How does a small helical protein hold on to a surface where greasy side chains, exposed backbone and charged groups lie side by side? Burying the first is usually rewarded, but the others need new partners when they give up water. A site on hemerythrin from Planctomycetota poses this problem to a 65-residue minibinder. All structures and binding effects described here are computed, not measured.

Target sequence: MQPNEQDRPSAVLKAEHQVILRVLCVLDKLADRIEQGGEFPQKPLAQCVKFFRLFADACHHAKEEDLLFPVLESRGIPRDGGPIGVMLYEHQVARGLTRDMADALNAVGADAGAQSRFLRAARQYHELLTQHIFKEDNVLFNMGDRVLNPEDQSTMASRFCEVNCRVFEGKRREELSRIADDLESDCGDA

Starting binder: MRRRVRERNRRGAREVFEENGLDTDDDGFKKFIAELEMFNFGGREYTREQIEWYLRQFLELRRER

Co-folded model of the target and the binder:
Amino acid sequence: MQPNEQDRPSAVLKAEHQVILRVLCVLDKLADRIEQGGEFPQKPLAQCVKFFRLFADACHHAKEEDLLFPVLESRGIPRDGGPIGVMLYEHQVARGLTRDMADALNAVGADAGAQSRFLRAARQYHELLTQHIFKEDNVLFNMGDRVLNPEDQSTMASRFCEVNCRVFEGKRREELSRIADDLESDCGDA
Amino acid sequence: MRRRVRERNRRGAREVFEENGLDTDDDGFKKFIAELEMFNFGGREYTREQIEWYLRQFLELRRER
Repeated sequence: MQPNEQDRPSAVLKAEHQVILRVLCVLDKLADRIEQGGEFPQKPLAQCVKFFRLFADACHHAKEEDLLFPVLESRGIPRDGGPIGVMLYEHQVARGLTRDMADALNAVGADAGAQSRFLRAARQYHELLTQHIFKEDNVLFNMGDRVLNPEDQSTMASRFCEVNCRVFEGKRREELSRIADDLESDCGDA
Repeated sequence: MRRRVRERNRRGAREVFEENGLDTDDDGFKKFIAELEMFNFGGREYTREQIEWYLRQFLELRRER
């Protein structure tokens, strides 16, 4: 009788949030090491940024922006003056911060200010996305699950599969998700 | 400036809570305020209609528990 909980769009997105939070934790620990005088860990930071650009933005936020939020809005959760507008704005800010991190990484070694710019963007990104995920997991997705009917849920789950099957710069979603495992394994004390 | 808008929003939330027969001394009110402020992009003043909409969602979610 119970619908499959793992296939529910909110459950899929919440599971992805847990992977994103793991990489955010790694990012924060790497930033701490830099601030404590450690070498700038170019390679792991590049993997963090790749994960955020592709898994968190191109795949995860795309499902929210293109599939979830329009249906929530059609079911009465407001965009303007309500939570959907806030989430969309925060996605845009996060996207800009990811770009700032990528640009700073490319300038390390050639531009003396690049490490500082990376650190500022990384800290802002960590704080923004942590709060963003909390709002979605604990408030918005609960509101959403109350207003979405079974057909909304089923149709959206099918559409999520289409996005999940995309290739993101030559990598499938599962390969991108494995970046989190690799970062935690390789940066064990990070 | 931001402080004054927040105070007006909290006053509006209290009024809406009370108009719905709800106790503002309750932990529920503190949770409602936190939720309302969580989504307050830019520190803007909420309209009464917006506060009422958020209250309905808050109450409906808790009723299902």

Each mutant is made from the best design so far and compared with it. Replacements are always in the binder.

Problem: What happens on changing tyrosine 54 to lysine, in the third helix?

Solution: Predicted affinity falls. Tyr54 rests against the target's Pro83, whereas the mutant cannot be placed on the target with confidence. Aromatic rings pair well with proline, and a flexible, charged lysine is probably a poor substitute.

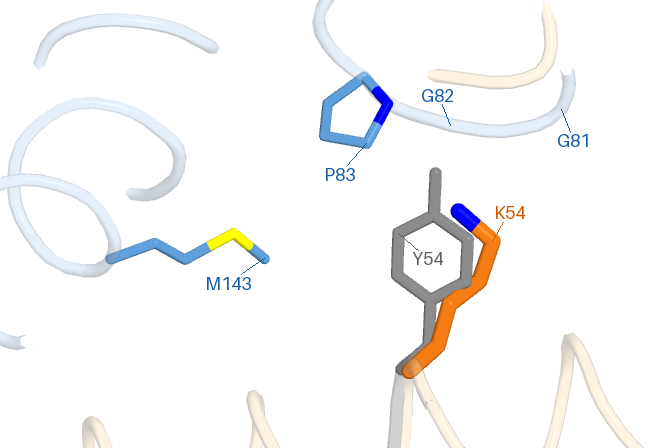
Tyrosine 54 to lysine, overlaid on the earlier pose, with the old side chain gray, the new one orange and target residues, including Pro83 and Met143, blue. In every panel, a dashed line is a polar contact in that particular model; the text counts only contacts that most of the models share.

Problem: What about glutamate 60 to aspartate, in the same helix?

Solution: This lowers predicted affinity. Glu60 lies against the target's Arg146, and no reliable pose emerges with aspartate. Since the charge is unchanged, the shorter reach may be responsible, or aspartate's weaker tendency to form a helix.

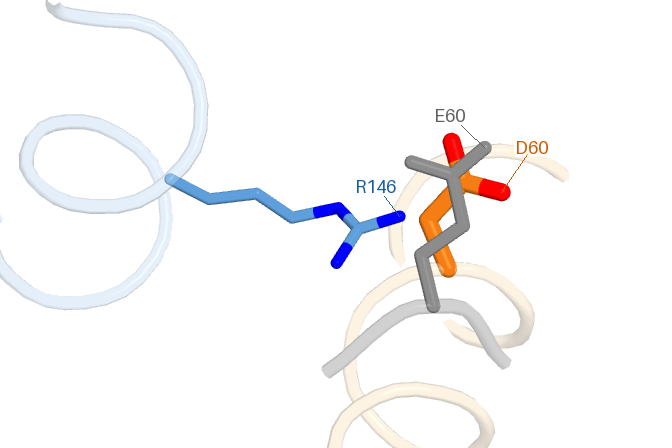
Glutamate 60 to aspartate, with the target's Arg146.

Problem: How does the design respond to phenylalanine 39 to tryptophan, in the second helix, plus glutamine 50 to histidine, in the third?

Solution: Its predicted affinity falls. Phe39 sits among the target's Pro83, Met87, Lys135 and Val139, while Gln50 meets the target's Gly81. Tryptophan may be too large for that hollow, but the mutant's placement is uncertain and either replacement could be at fault.

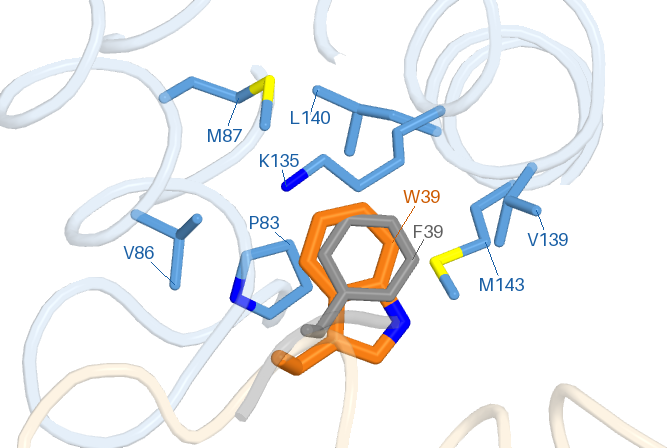
Phenylalanine 39 to tryptophan, with target residues including Pro83, Met87, Lys135 and Val139.

Problem: What follows from leucine 61 to tyrosine, late in the third helix?

Solution: Predicted affinity falls again, so the starting design stands. Leu61 touches the target's Asn142, and the tyrosine mutant has no dependable pose. A long, rigid ring may be hard to accommodate there.

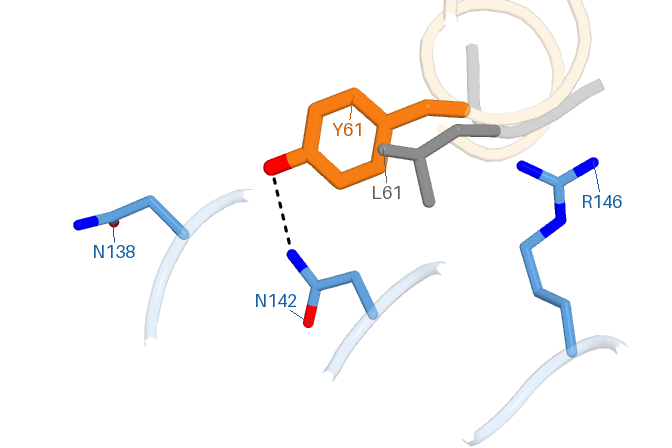
Leucine 61 to tyrosine, with the target's Asn138, Asn142 and Arg146.

Problem: What is the effect of tyrosine 46 to phenylalanine, in the loop before the third helix?

Solution: Predicted affinity rises, and Phe46 is carried forward. Tyr46 only grazes the target's Gly81, and phenylalanine, which lacks the hydroxyl, makes no lasting contact with the target. The contacts do not explain this gain.

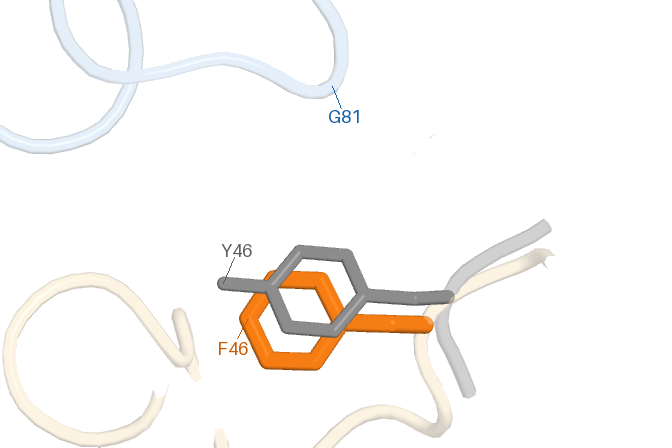
Tyrosine 46 to phenylalanine, with the target's Gly81.

Problem: Suppose we change phenylalanine 41 to proline, in that loop, and tyrosine 54 to tryptophan. What then?

Solution: Predicted affinity rises sharply, and both replacements are kept. Where Phe41 touches the target's Tyr89, Pro41 fits against both Val86 and Tyr89. Trp54 retains tyrosine's contact with the target's Pro83, extends to Gly82 and Met143, and forms a hydrogen bond to the backbone of Gly81.

Glycines leave their backbone accessible, which plausibly suits a broad ring carrying its own NH donor. Proline may also stiffen the binder's loop. Because the replacements arrive together, the credit cannot be divided.

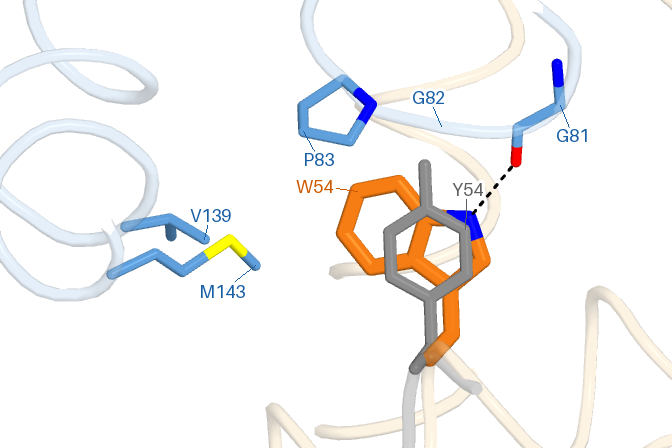
Tyrosine 54 to tryptophan, with target residues including Gly81, Gly82, Pro83 and Met143.

Problem: What comes of combining glutamate 35 to lysine, in the second helix, with glutamine 57 to phenylalanine and leucine 61 to threonine, in the third?

Solution: The mutant loses predicted affinity. Lys35 gives up glutamate's contact with the target's Val139. Phe57 touches the target's Val139 and Met143 but cannot make glutamine's hydrogen bond to Arg146. Thr61 lets go of the target's Val139, Asn142 and Arg146, which leucine reaches in the best design so far. Any of these losses could matter.

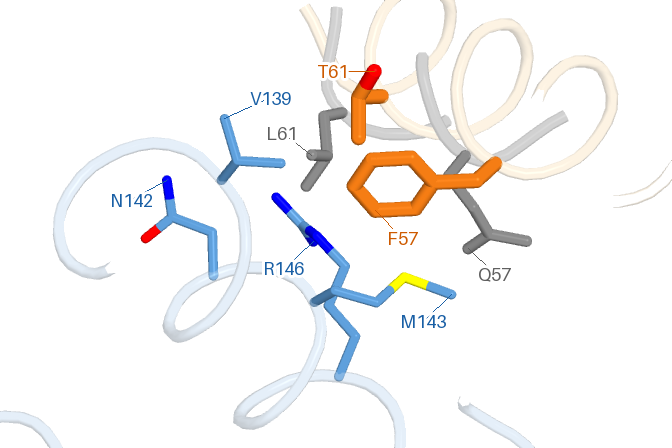
Glutamine 57 to phenylalanine and leucine 61 to threonine, with the target's Val139, Asn142, Met143 and Arg146.

Problem: And phenylalanine 46 to threonine, with arginine 65 to leucine at the end of the chain?

Solution: Predicted affinity falls. Phe46 at most brushes the target's Gly81, as Arg65 does Asn138 and Asn142, and neither new residue holds a contact. Elsewhere, the binder's Phe39 parts from the target's Val86, Pro41 parts from Tyr89, and Trp54 loses its hydrogen bond to Gly81. This suggests that peripheral residues can influence how the central ones sit.

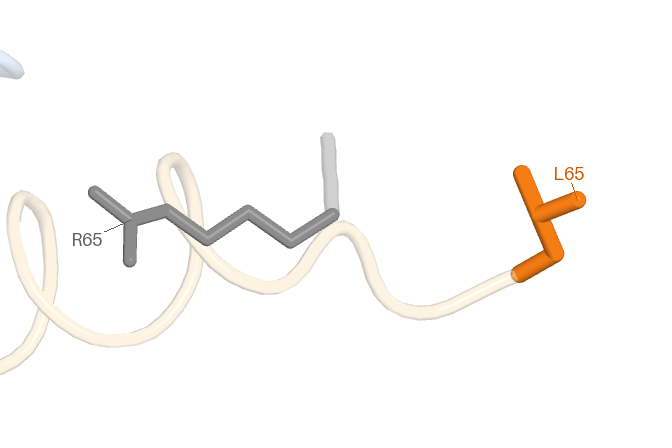
Arginine 65 to leucine, with the old binder overlaid on the new pose and no target residue near enough to draw.

Problem: What results from methionine 1 to glycine at the start of the chain, glycine 28 to serine in the second helix, and leucine 61 to glutamate?

Solution: Predicted affinity rises, and all three join the best design so far. Positions 1 and 28 have no steady hold on the target before or after. Glu61 gives up leucine's contact with the target's Val139, but forms a hydrogen bond to Asn142 and a salt bridge with Arg146. Matching a carboxylate to these polar partners is the likeliest explanation, though it is not tested alone.

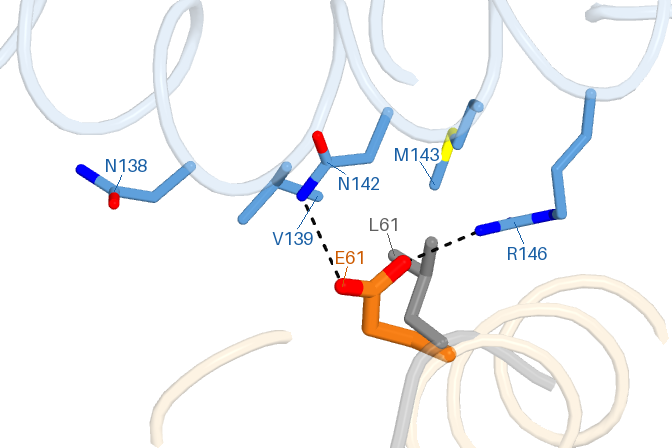
Leucine 61 to glutamate, with target residues including Val139, Asn142 and Arg146.

Problem: How does methionine 38 to tryptophan, in the second helix, fare?

Solution: It brings a fall in predicted affinity. Like methionine, Trp38 lies against the target's Phe134 and Lys135, with a backbone hydrogen bond to Lys135. It adds a hydrogen bond to the target's Gln131, and the binder's Glu64 gains a salt bridge with Arg146. These gains leave the fall unexplained, although the bulky ring may carry a cost of its own.

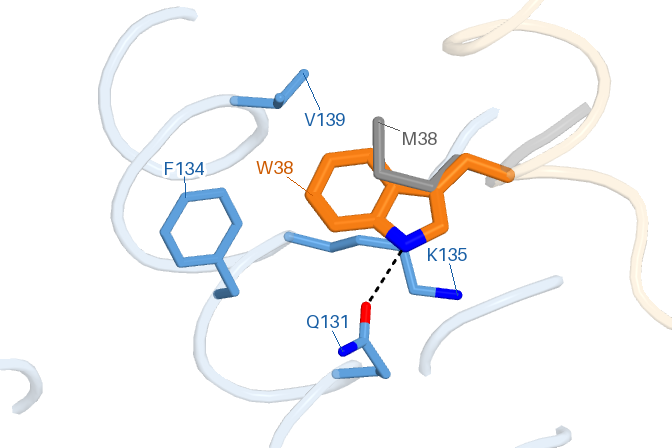
Methionine 38 to tryptophan, with the target's Gln131, Phe134, Lys135 and Val139.

Problem: What does phenylalanine 39 to tyrosine do?

Solution: Predicted affinity falls steeply. Both rings contact the target's Pro83, Val86, Met87, Lys135 and Val139, and tyrosine even adds a hydrogen bond to the backbone of Lys135. Presumably that bond does not repay the cost of stripping water from a hydroxyl and fitting it into a largely nonpolar pocket.

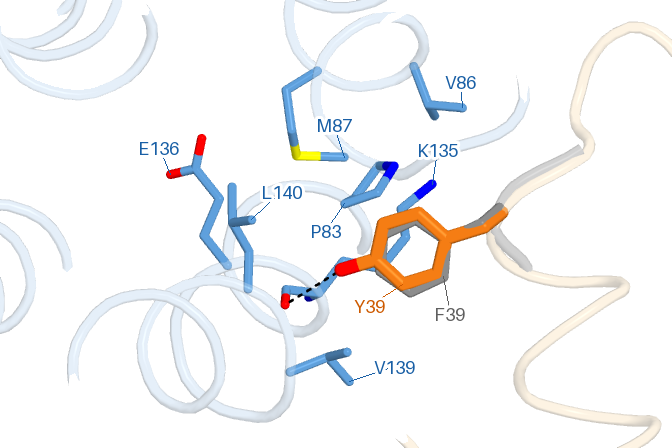
Phenylalanine 39 to tyrosine, with target residues including Pro83, Val86, Met87, Lys135 and Val139.

Problem: What if we pair phenylalanine 39 to methionine with glutamate 61 to threonine?

Solution: Predicted affinity falls. Met39 keeps the target's Pro83 and Lys135 but loses Val86, Met87 and Val139. Thr61 scarcely reaches the target's Arg146, forfeiting the salt bridge and the hydrogen bond to Asn142. The binder's Glu64 picks up a salt bridge with Arg146, apparently too little to offset an underfilled pocket, the missing Glu61, or both.

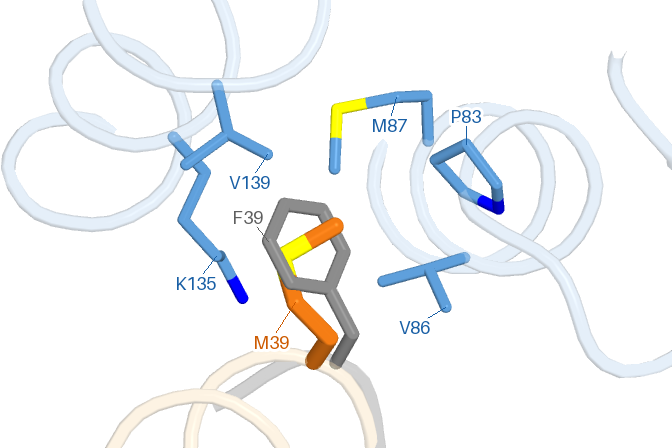
Phenylalanine 39 to methionine, with the target's Pro83, Val86, Met87, Lys135 and Val139.

Problem: Where does methionine 38 to alanine lead, together with glycine 42 to arginine in the loop?

Solution: Predicted affinity rises, and both are retained. Ala38 loses methionine's contact with the target's Phe134 but still touches Lys135 and keeps the backbone hydrogen bond. Arg42 lies against the target's Tyr89, where glycine offers no stable contact. Arginine's flat, charged end often suits aromatic rings, but either replacement could supply the gain.

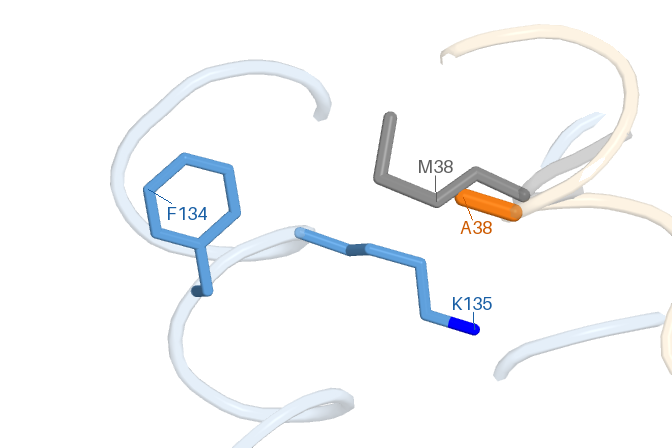
Methionine 38 to alanine, with the target's Phe134 and Lys135.

Problem: What should we expect from arginine 42 to glutamine, with glutamate 64 to alanine in the third helix?

Solution: Predicted affinity holds about level, and the best design so far stays. Gln42 still meets the target's Tyr89. Ala64 drops glutamate's contact with the target's Arg146, and the binder's Ala38 no longer nestles against Lys135. Neither Arg42's charge nor Glu64 seems essential, unless opposing effects cancel.

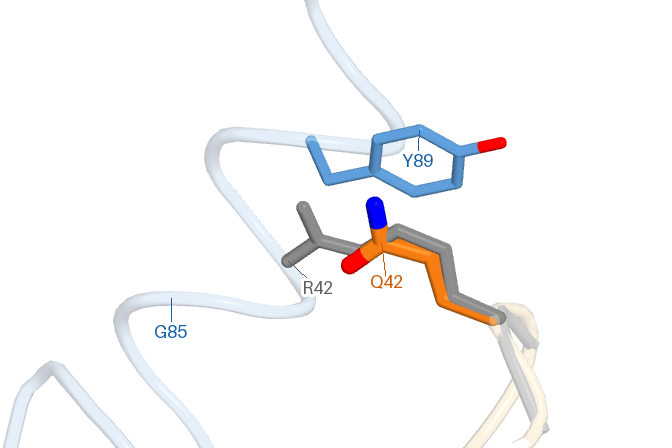
Arginine 42 to glutamine, with the target's Gly85 and Tyr89.

Problem: What happens with proline 41 to tyrosine and glutamate 60 to asparagine?

Solution: There is a large fall in predicted affinity. Position 41 still touches the target's Val86 and Tyr89, and position 60 still touches Arg146, so the contacts offer no explanation. Losing proline's restraint on the loop, or a negative charge beside the arginine, may be responsible.

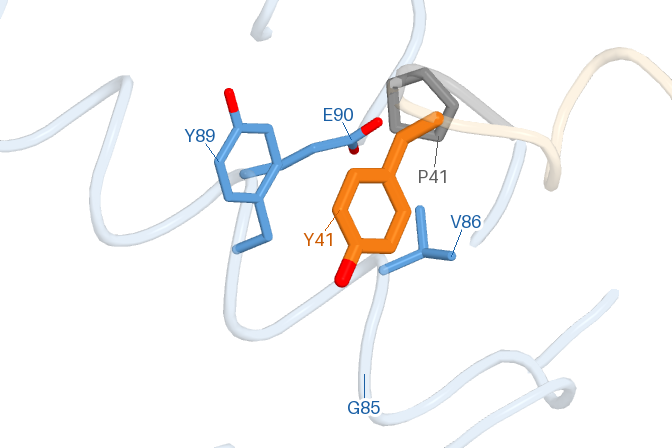
Proline 41 to tyrosine, with the target's Gly85, Val86, Tyr89 and Glu90.

The best design overall is the mutant that introduces Ala38 and Arg42, and it also carries Gly1, Ser28, Pro41, Phe46, Trp54 and Glu61. Its predicted affinity is far above that of the start, and its interface is modelled with confidence.

Final binder: GRRRVRERNRRGAREVFEENGLDTDDDSFKKFIAELEAFNPRGREFTREQIEWWLRQFLEERRER

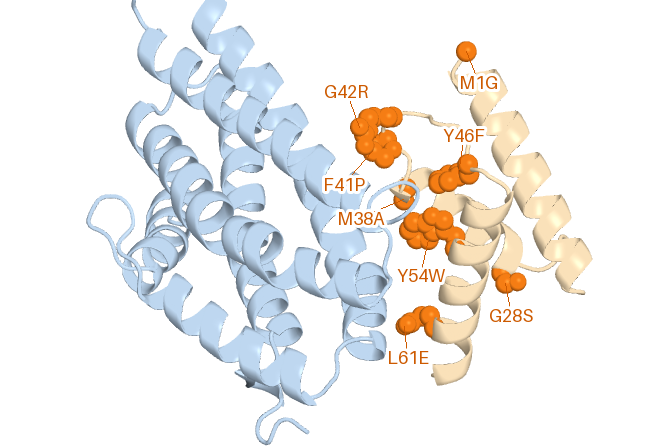
The whole final complex, with the target pale blue, the binder pale orange and side chains that differ from the start as orange spheres.

What, then, does this target want? The predictions favor an aromatic center in the binder. Phe39 fills the pocket formed by the target's Pro83, Val86, Met87, Lys135 and Val139, while Trp54 covers the target's Gly82, Pro83 and Met143 and bonds to the Gly81 backbone. The binder's Trp53, never varied, lies against the target's Ile77, Pro78, Pro83 and Met143.

Around that center, they favor a binder with proline at 41, a side chain at 42 that reaches the target's Tyr89, phenylalanine at 46 and a small residue at 38. Facing the target's Asn142 and Arg146, they favor long polar or acidic side chains: Gln57, Glu60 and Glu61. Several of these preferences rest on combined replacements.

The predictions argue most clearly against a hydroxyl on the ring at 39, and also against lysine at 54, a shortened acid at 60, and bulky rings at 38 or 61. An added hydrogen bond is not enough to recommend a replacement: the whole side chain has to suit its surroundings.